Designing a nanobody against a C-deglycosylation enzyme beta subunit

Target, the C-deglycosylation enzyme beta subunit from Microbacteriaceae: MFDRYIIVEDTLRNVEGDDAVTGYAVDTRIGYYRGLGLSMVDFDLEVDGQPIPKDRITFRVHDTDYPATSLGDVYDDRWGFGEAATLIVDQPGGLASGEHEVHYHQRLRISYLPVPSQNDDTKVMSVAG

Starting nanobody (the binder), numbered sequentially rather than by an antibody scheme: QVQLVESGGGLVQAGGSLRLSCAASGITYSIIEEGWYRQAPGKERELVAGIYIIPGGTYYADSVKGRFTISRDNAKNTVYLQMNSLKPEDTAVYYCAAKDLYDTTKIYWGQGTQVTVSS

The two are predicted to dock like this:
Amino acid sequence: MFDRYIIVEDTLRNVEGDDAVTGYAVDTRIGYYRGLGLSMVDFDLEVDGQPIPKDRITFRVHDTDYPATSLGDVYDDRWGFGEAATLIVDQPGGLASGEHEVHYHQRLRISYLPVPSQNDDTKVMSVAG
Amino acid sequence: QVQLVESGGGLVQAGGSLRLSCAASGITYSIIEEGWYRQAPGKERELVAGIYIIPGGTYYADSVKGRFTISRDNAKNTVYLQMNSLKPEDTAVYYCAAKDLYDTTKIYWGQGTQVTVSS
């Protein structure tokens, strides 16, 4: 069980591109003690009650970026236990300074389970002004 | 449909040991995961340790690794947490939790048992 473990605390932050804030990021952990191939990982993200479309999310792990919409096609890379992965959200201007509620739901296809393993986490985190 | 009852909490001096128990009753044949969480006053409930009943894999939060051991007696439907080398920061209410094999969004929680570690 990895409920309340899968968001890395205090990792919510704005992300800058060329000359502007282009979005925000939060760090996550895999909810399985062996890690998994990326093709077995799926998730939903909400910020301040707003579902974030996957086509606005980049999944970054060990300095490699994947579109969140195409994780199911990644057969040659893994997400290790204890290894942080960053969700990068494309949102011009990022988040306002102050507290935000992040809700993260993770679904993992573990080969010996008849249904996906699901874990849920909600954390309130601050973005610096 | 599943009831979890924790026992074994109490007051202990730093460096001491306690053994927590969590007995499961009701419709228990579909429980696949069990774990221990803890909550200190003013803090969020956090994962401590967990066990998969099949294949029997165990895992621990970094803060307790090497000090705590989770185990299960399948015949008694009981999970244990052996807590050694206790520290004041381990002071919390400890909750047993379980997940159903067929609905992994549903969490069964116990009512909790207080552990207090004095310096």

All structures and binding effects here are predictions from computer models, not measurements.

Variant 1. Weaker or stronger than the reference (the best design so far, here the starting one): the binder with p.Tyr52Phe/p.Ile54Val/p.Ala97Phe/p.Thr105Ala?

Result: Much weaker, as predicted. In CDR2, Phe52 still lies against target Tyr32 and Tyr33 and adds Phe2, while Val54 changes little. In CDR3, bulky Phe97 meets target Met1 as alanine did, but Ala105 nearly loses Gln118. Binder Lys99 also loses its salt bridge to target Asp3, which may matter, although no single mutation can be blamed.

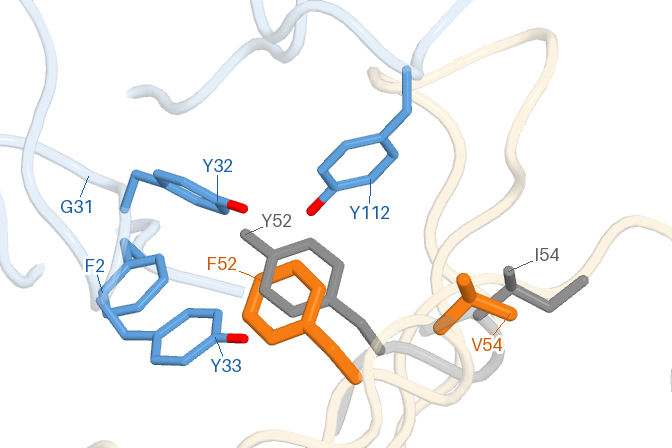
Binder p.Tyr52Phe and p.Ile54Val near target Phe2, Tyr32, Tyr33 and Tyr112, with old side chains gray, new ones orange and target residues blue. Throughout, dashed lines are the polar contacts of just the one model drawn; the description keeps to bonds found in a majority of the models.

Variant 2. Does p.Ile32Val/p.Gly57Met/p.Tyr59Leu/p.Thr104Ser leave the binder binding better or worse than the reference?

Result: Far worse in the prediction, with no reliable placement on the target. In the reference, binder Tyr59 hydrogen-bonds to the backbone of target Met1, and Thr104 to that of Pro116 and Gln118, while Ile32 and Gly57 contribute little contact. Leucine cannot make the tyrosine's bond, and methionine adds bulk, but the cause remains open.

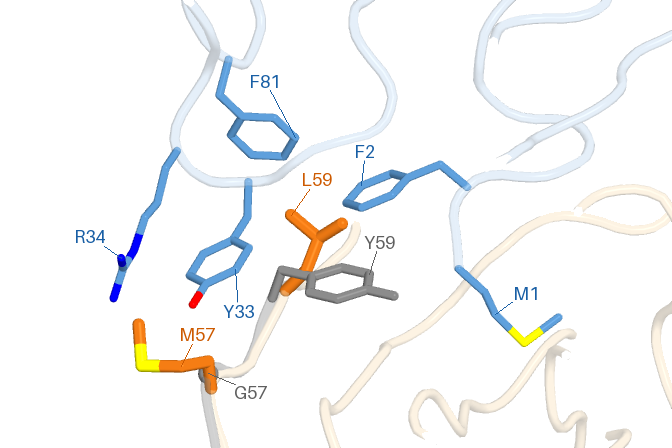
Binder p.Tyr59Leu and p.Gly57Met, laid onto the earlier pose, near target Met1, Phe2, Tyr33 and Arg34.

Variant 3. Rank p.Pro55Arg/p.Tyr59Gly/p.Lys99Arg/p.Thr105Asp against the reference: which binds more strongly?

Result: The reference, by a wide predicted margin. The variant has no trustworthy pose. The replaced residues all touched the target: Pro55 at Tyr112, Tyr59 at Met1, Phe2 and Tyr33, Lys99 at Asp3 and its surroundings, and Thr105 at Gln118. Arginine preserves lysine's charge but not its shape, though any of these changes could be responsible.

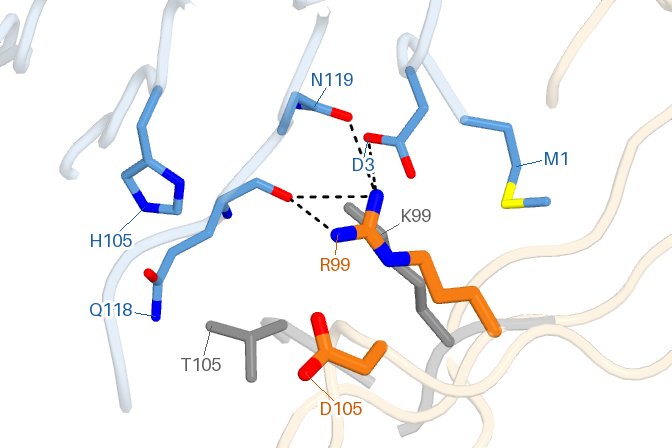
Binder p.Lys99Arg and p.Thr105Asp near target Met1, Asp3, Gln118 and Asn119.

Variant 4. Does p.Gly57Asn reduce the binder's affinity for the target?

Result: Yes, predicted affinity decreases. Asn57 in CDR2 only grazes target Tyr33, just as glycine did. Farther away, binder Thr104 loses its hold on target Pro116 and Ser117, and framework Leu47 leaves Tyr5. Glycine may permit a loop shape that seats the binder better.

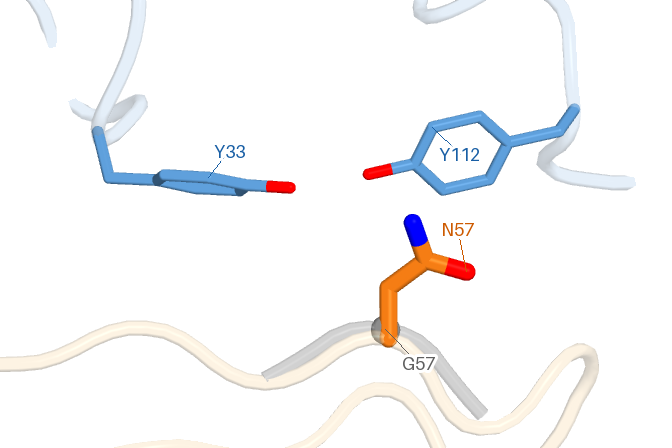
Binder p.Gly57Asn near target Tyr33 and Tyr112, with the old binder laid onto the new pose.

Variant 5. Weaker or stronger: the binder with p.Tyr52Phe/p.Thr104Val?

Result: Predicted to be much weaker. Phe52 again keeps its aromatic neighbors on the target and adds Phe2. Valine resembles threonine in shape but lacks a hydroxyl, and Val104 rests on target Gln118 without the former hydrogen bonds to the Pro116 and Gln118 backbone. That loss is a plausible cause, although neither mutation is tested alone.

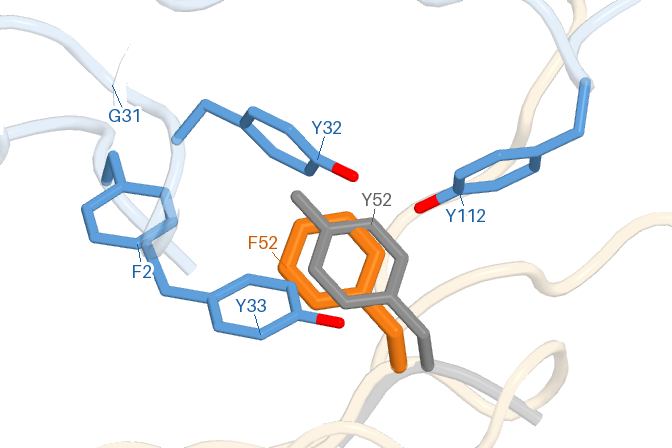
Binder p.Tyr52Phe near target Phe2, Tyr32, Tyr33 and Tyr112.

Variant 6. Is the binder better or worse off with p.Lys99Ala?

Result: Predicted binding is far worse, and the model finds no dependable pose. In the reference, this CDR3 lysine lies against target Met1, forms a salt bridge with Asp3, and hydrogen-bonds to Asn119 and the Gln118 backbone. Alanine has neither the reach nor the charge. As the only change, it points to Lys99 as an anchor.

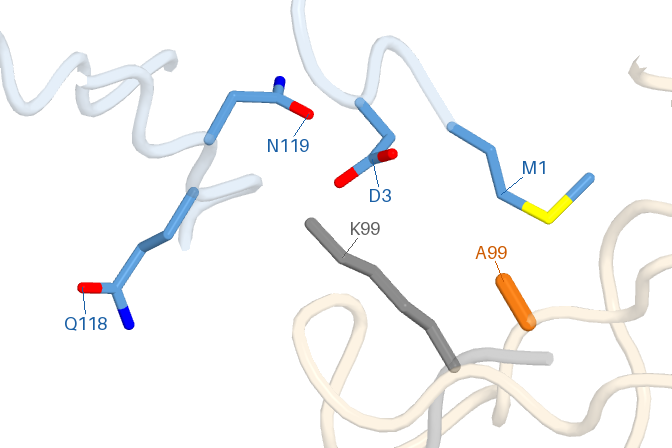
Binder p.Lys99Ala near target Met1, Asp3, Gln118 and Asn119.

Variant 7. Which binds more strongly, p.Glu34Met/p.Tyr102Lys or the reference?

Result: The variant is predicted to be stronger and becomes the reference. In CDR1, Glu34 had no stable target contact, and Met34 merely brushes Met1. In CDR3, Lys102 gives up the tyrosine's faint contact with target Pro114 and Val115. Binder Thr104 even loses part of its grip, so the contacts do not explain the gain.

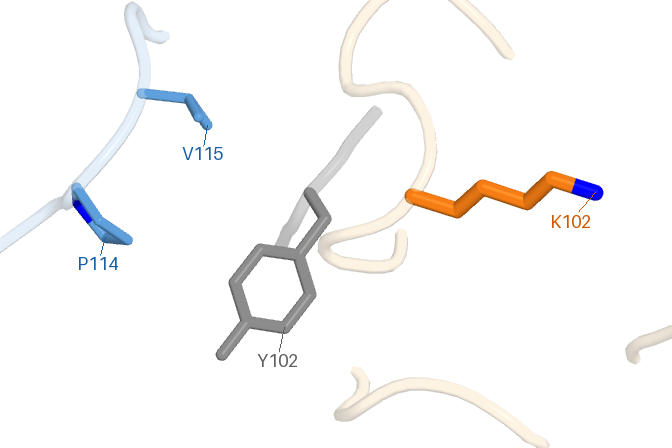
Binder p.Tyr102Lys near target Pro114 and Val115.

Variant 8. Does p.Tyr52Asp lower affinity for the target?

Result: No, predicted affinity increases, and the mutation is carried forward. Tyr52 lay against target Phe2, Tyr32 and Tyr33. The smaller Asp52 stays against Tyr33 and hydrogen-bonds to both Tyr33 and Tyr112. Tyrosines offer hydroxyls as well as rings, and this patch seems to reward a well-placed hydrogen-bond acceptor more than broad aromatic contact.

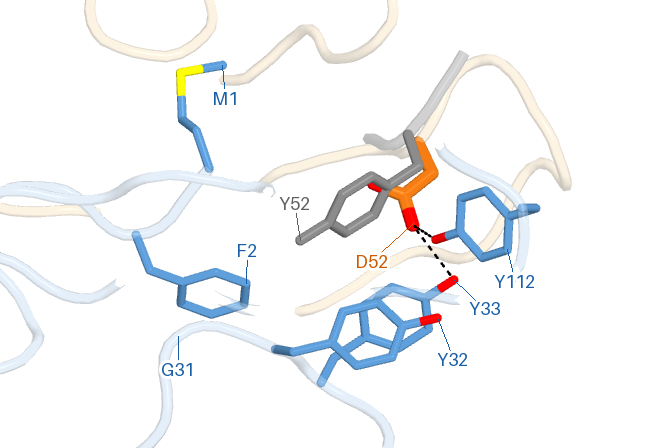
Binder p.Tyr52Asp near target Phe2, Tyr32, Tyr33 and Tyr112.

Variant 9. Weaker or stronger: the binder with p.Ile32Phe/p.Tyr59Val/p.Asp100Ile/p.Thr105Asn?

Result: Stronger in the prediction, so this becomes the reference. Phe32 in CDR1 settles against target Leu113, which isoleucine hardly reached. Val59 gives up the hydrogen bond to target Met1 but keeps Phe2 and Tyr33 and adds Tyr5. Position 100 still makes no lasting contact, and Asn105 stays on target Gln118.

The backbones of framework Arg45 and Tyr60 now hydrogen-bond to target Arg4 and Tyr5, respectively, and binder Glu33 bonds to Tyr33 while Asp52 stops doing so. The fit appears to improve broadly, and the credit belongs to the set.

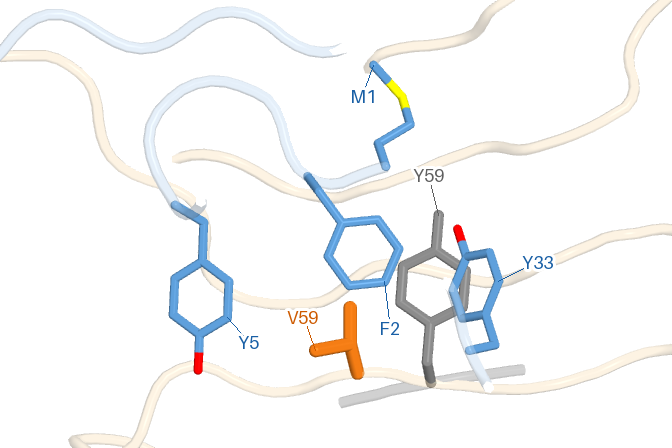
Binder p.Tyr59Val near target Met1, Phe2, Tyr5 and Tyr33.

Variant 10. Does p.Asp52Trp/p.Leu101Ile leave binding better or worse than in the reference?

Result: Far worse, by prediction. In the current reference, Asp52 forms a salt bridge with target Arg34 and a hydrogen bond with Tyr112. Trp52 trades these for contact with Phe2 and Tyr32, while position 101 shifts from target Pro114 to Leu113. The outcome fits a preference for aspartate over a large ring, though Ile101 may contribute.

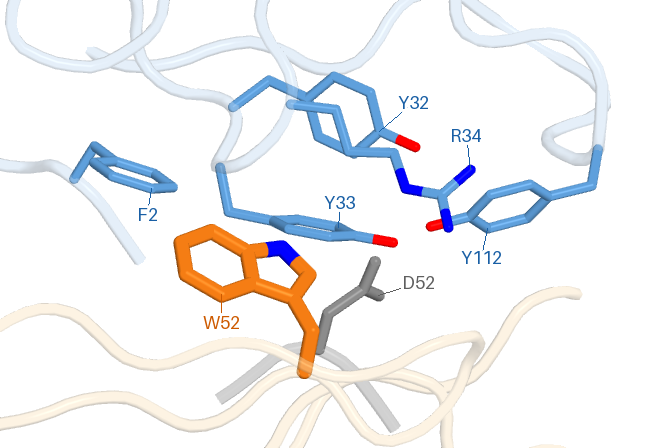
Binder p.Asp52Trp near target Phe2, Tyr32, Tyr33, Arg34 and Tyr112.

Variant 11. Rank p.Met34Glu/p.Thr104Pro against the reference: which binds more strongly?

Result: The reference is predicted to be far stronger. Glu34 scarcely touches the target, but this reversal undoes part of an earlier gain. Proline has neither a hydroxyl nor a backbone NH, and Pro104 lies against target Leu113, Pro114 and Val115 without the threonine's hydrogen bonds to Pro116 and Gln118. Framework Tyr37 also leaves target Asp3 and Arg4. Both mutations may carry a cost.

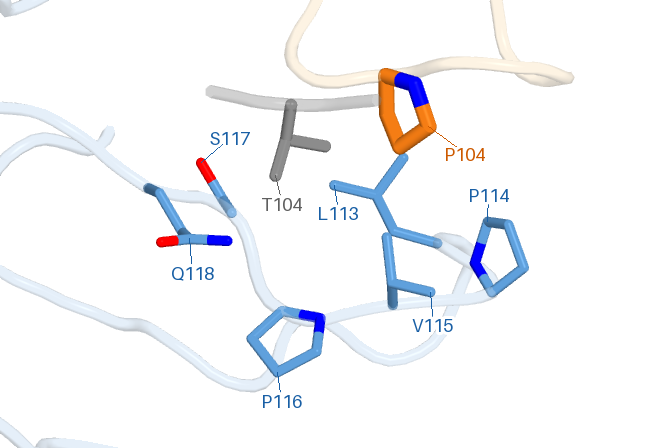
Binder p.Thr104Pro beside the target stretch from Leu113 to Gln118.

Variant 12. Does p.Gly56Leu reduce the binder's affinity?

Result: No, predicted affinity is about steady, and the reference is retained. Gly56 in CDR2 barely reached target Arg34. Leu56 hydrogen-bonds to it through the binder backbone, while Val59 loses target Tyr5. The added side chain finds nothing to rest on, which may explain why it is tolerated without helping.

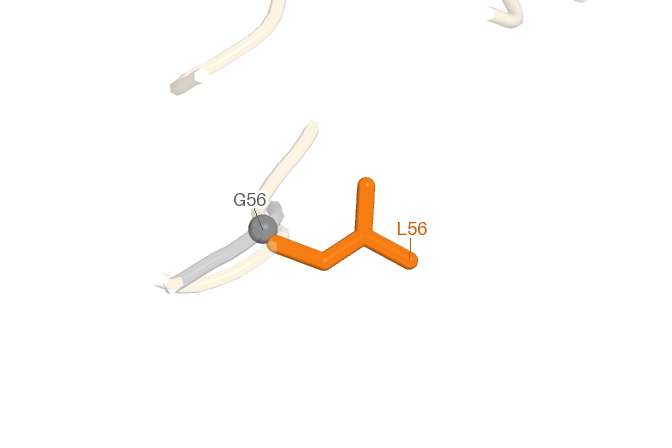
Binder p.Gly56Leu, with no target residue close enough to be drawn.

Variant 13. Weaker or stronger: the binder with p.Asp52Ser?

Result: Weaker, according to the model. Ser52 still touches target Tyr33 but loses the salt bridge to Arg34 and the hydrogen bond to Tyr112. Binder Tyr60 also loses its backbone bond to target Tyr5. Being small and polar is apparently not enough here, and the charge and reach of the carboxylate seem to matter.

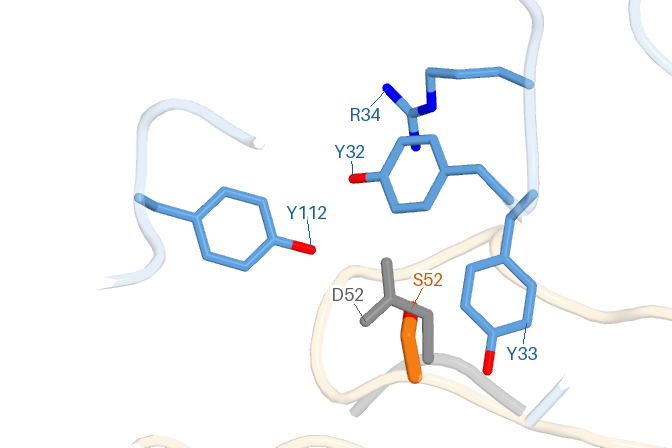
Binder p.Asp52Ser near target Tyr33, Arg34 and Tyr112.

Variant 14. Better or worse than the reference: p.Phe32Ile/p.Pro55Met/p.Ala98Met/p.Lys99Asp?

Result: Predicted to be far worse, with no credible pose. Phe32 and Pro55 had rested on target Leu113 and Tyr112, respectively, and Ala98 hardly met Met1. Asp99 puts a negative charge where lysine paired with target Asp3. Since removing that lysine alone is very damaging in variant 6, it is the likeliest cause, though the others may add to it.

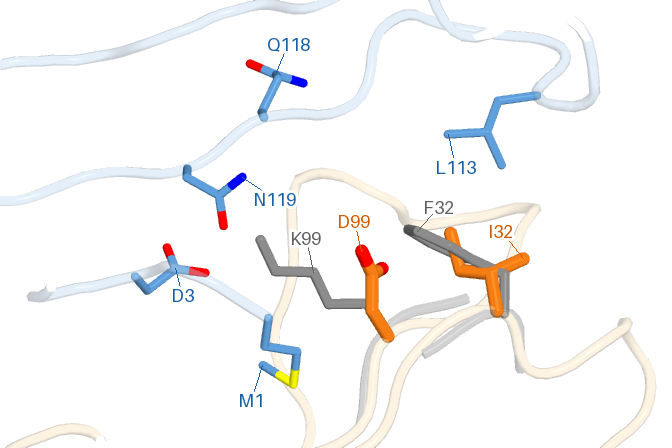
Binder p.Lys99Asp and p.Phe32Ile, laid onto the earlier pose, near target Asp3, Leu113, Gln118 and Asn119.

Variant 15. Which binds more strongly, the reference or p.Gly56Asn/p.Thr104Ile?

Result: The prediction heavily favors the reference. Asn56, like glycine, just brushes target Arg34. Ile104 loses the hydrogen bonds to target Pro116 and Gln118 and lies against Leu113, Pro114 and Val115, while binder Tyr37 leaves Asp3 and Arg4. Position 56 tolerates leucine, so suspicion falls mainly on position 104, where nonpolar contact seems a poor substitute for hydrogen bonding.

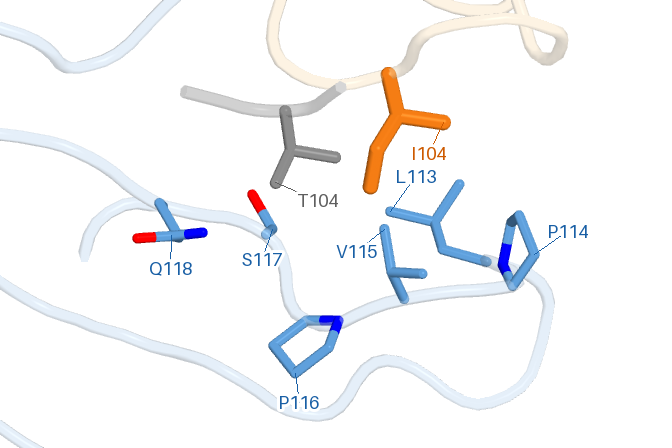
Binder p.Thr104Ile beside the target stretch from Leu113 to Gln118.

Variant 16. Does p.Gly57Ile/p.Ala97Pro lower affinity for the target?

Result: Yes, predicted affinity falls sharply. Ile57 makes fuller contact with target Tyr33 than glycine did, and Pro97 stays against Met1, but binder Tyr37 loses Asp3 and Arg4. Both new residues restrict the backbone and could alter how the binder sits, so their effects cannot be separated.

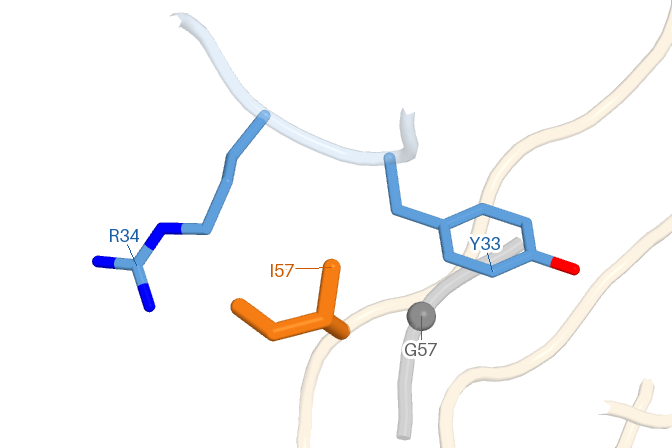
Binder p.Gly57Ile near target Tyr33 and Arg34.

Variant 17. Weaker or stronger: the binder with p.Ile51Val/p.Gly57Pro?

Result: Much weaker in the model. Val51, like isoleucine, barely meets target Tyr33, while Pro57 presses against it. The binder loses its framework backbone bonds to target Arg4 and Tyr5, and Leu101 leaves Pro114. Rigid proline may distort CDR2, consistent with the other replacements of Gly57, although Val51 could share the blame.

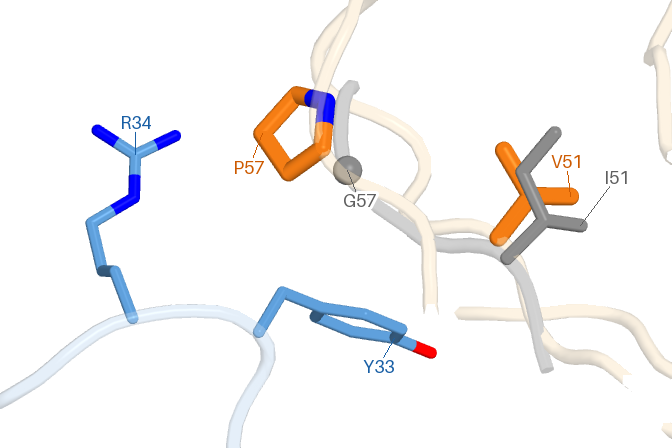
Binder p.Gly57Pro and p.Ile51Val near target Tyr33 and Arg34.

Variant 18. Does p.Glu33Asp/p.Ile107Val leave binding better or worse than in the reference?

Result: Neither; predicted binding is about equal, and the reference stands. Asp33 in CDR1 keeps the glutamate's hydrogen bonds to target Tyr33 and the Met1 backbone, suggesting that either carboxylate can serve. Val107 in CDR3 largely gives up the isoleucine's contact with target Met1 and Asp3, with no clear net cost for the pair.

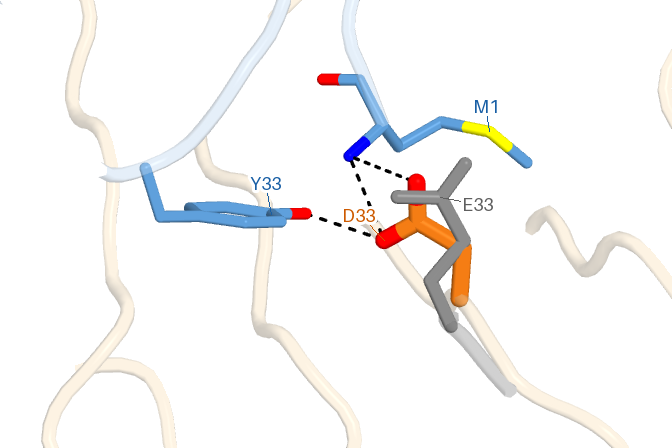
Binder p.Glu33Asp near target Met1 and Tyr33.

The best design overall is variant 9, which includes the mutations of variants 7 and 8. It carries p.Ile32Phe/p.Glu34Met/p.Tyr52Asp/p.Tyr59Val/p.Asp100Ile/p.Tyr102Lys/p.Thr105Asn and is predicted to bind far better than the starting nanobody, with a confidently modelled interface.

Final sequence: QVQLVESGGGLVQAGGSLRLSCAASGITYSIFEMGWYRQAPGKERELVAGIDIIPGGTVYADSVKGRFTISRDNAKNTVYLQMNSLKPEDTAVYYCAAKILKDTNKIYWGQGTQVTVSS

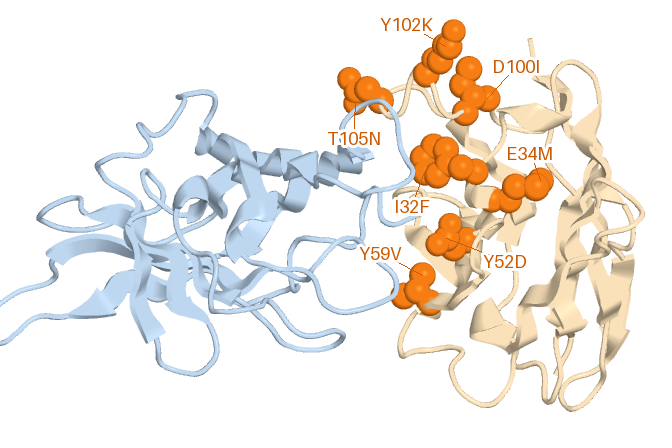
The whole final complex, with the target pale blue, the binder pale orange and side chains that differ from the start as orange spheres.

The predictions favor a binder that holds the target's N-terminus together with its Tyr33 loop and the stretch from Tyr112 to Asn119. The clearest preferences are for lysine at binder position 99, bridging target Asp3, Gln118 and Asn119, and aspartate at 52, facing Arg34 and Tyr112. Glycine at 57 and threonine at 104 are also worth keeping. Every variant replacing Thr104 fares badly, even with serine, although each carries other mutations.

Around these, the favored design has an acidic residue at binder position 33 and nonpolar contacts from Phe32 to target Leu113 and from Val59 to Phe2, Tyr5 and Tyr33. Framework Tyr37, Arg45 and Tyr60 hold the target's first few residues. Met34, Ile100, Lys102 and Asn105 arrive in beneficial combinations, but their individual value is unknown.

The predictions argue against removing or reversing the charge at binder position 99, and against replacing Asp52 with serine or an aromatic ring. They also disfavor adding a side chain at 57 or trading the hydrogen bonds at 104 for nonpolar contact.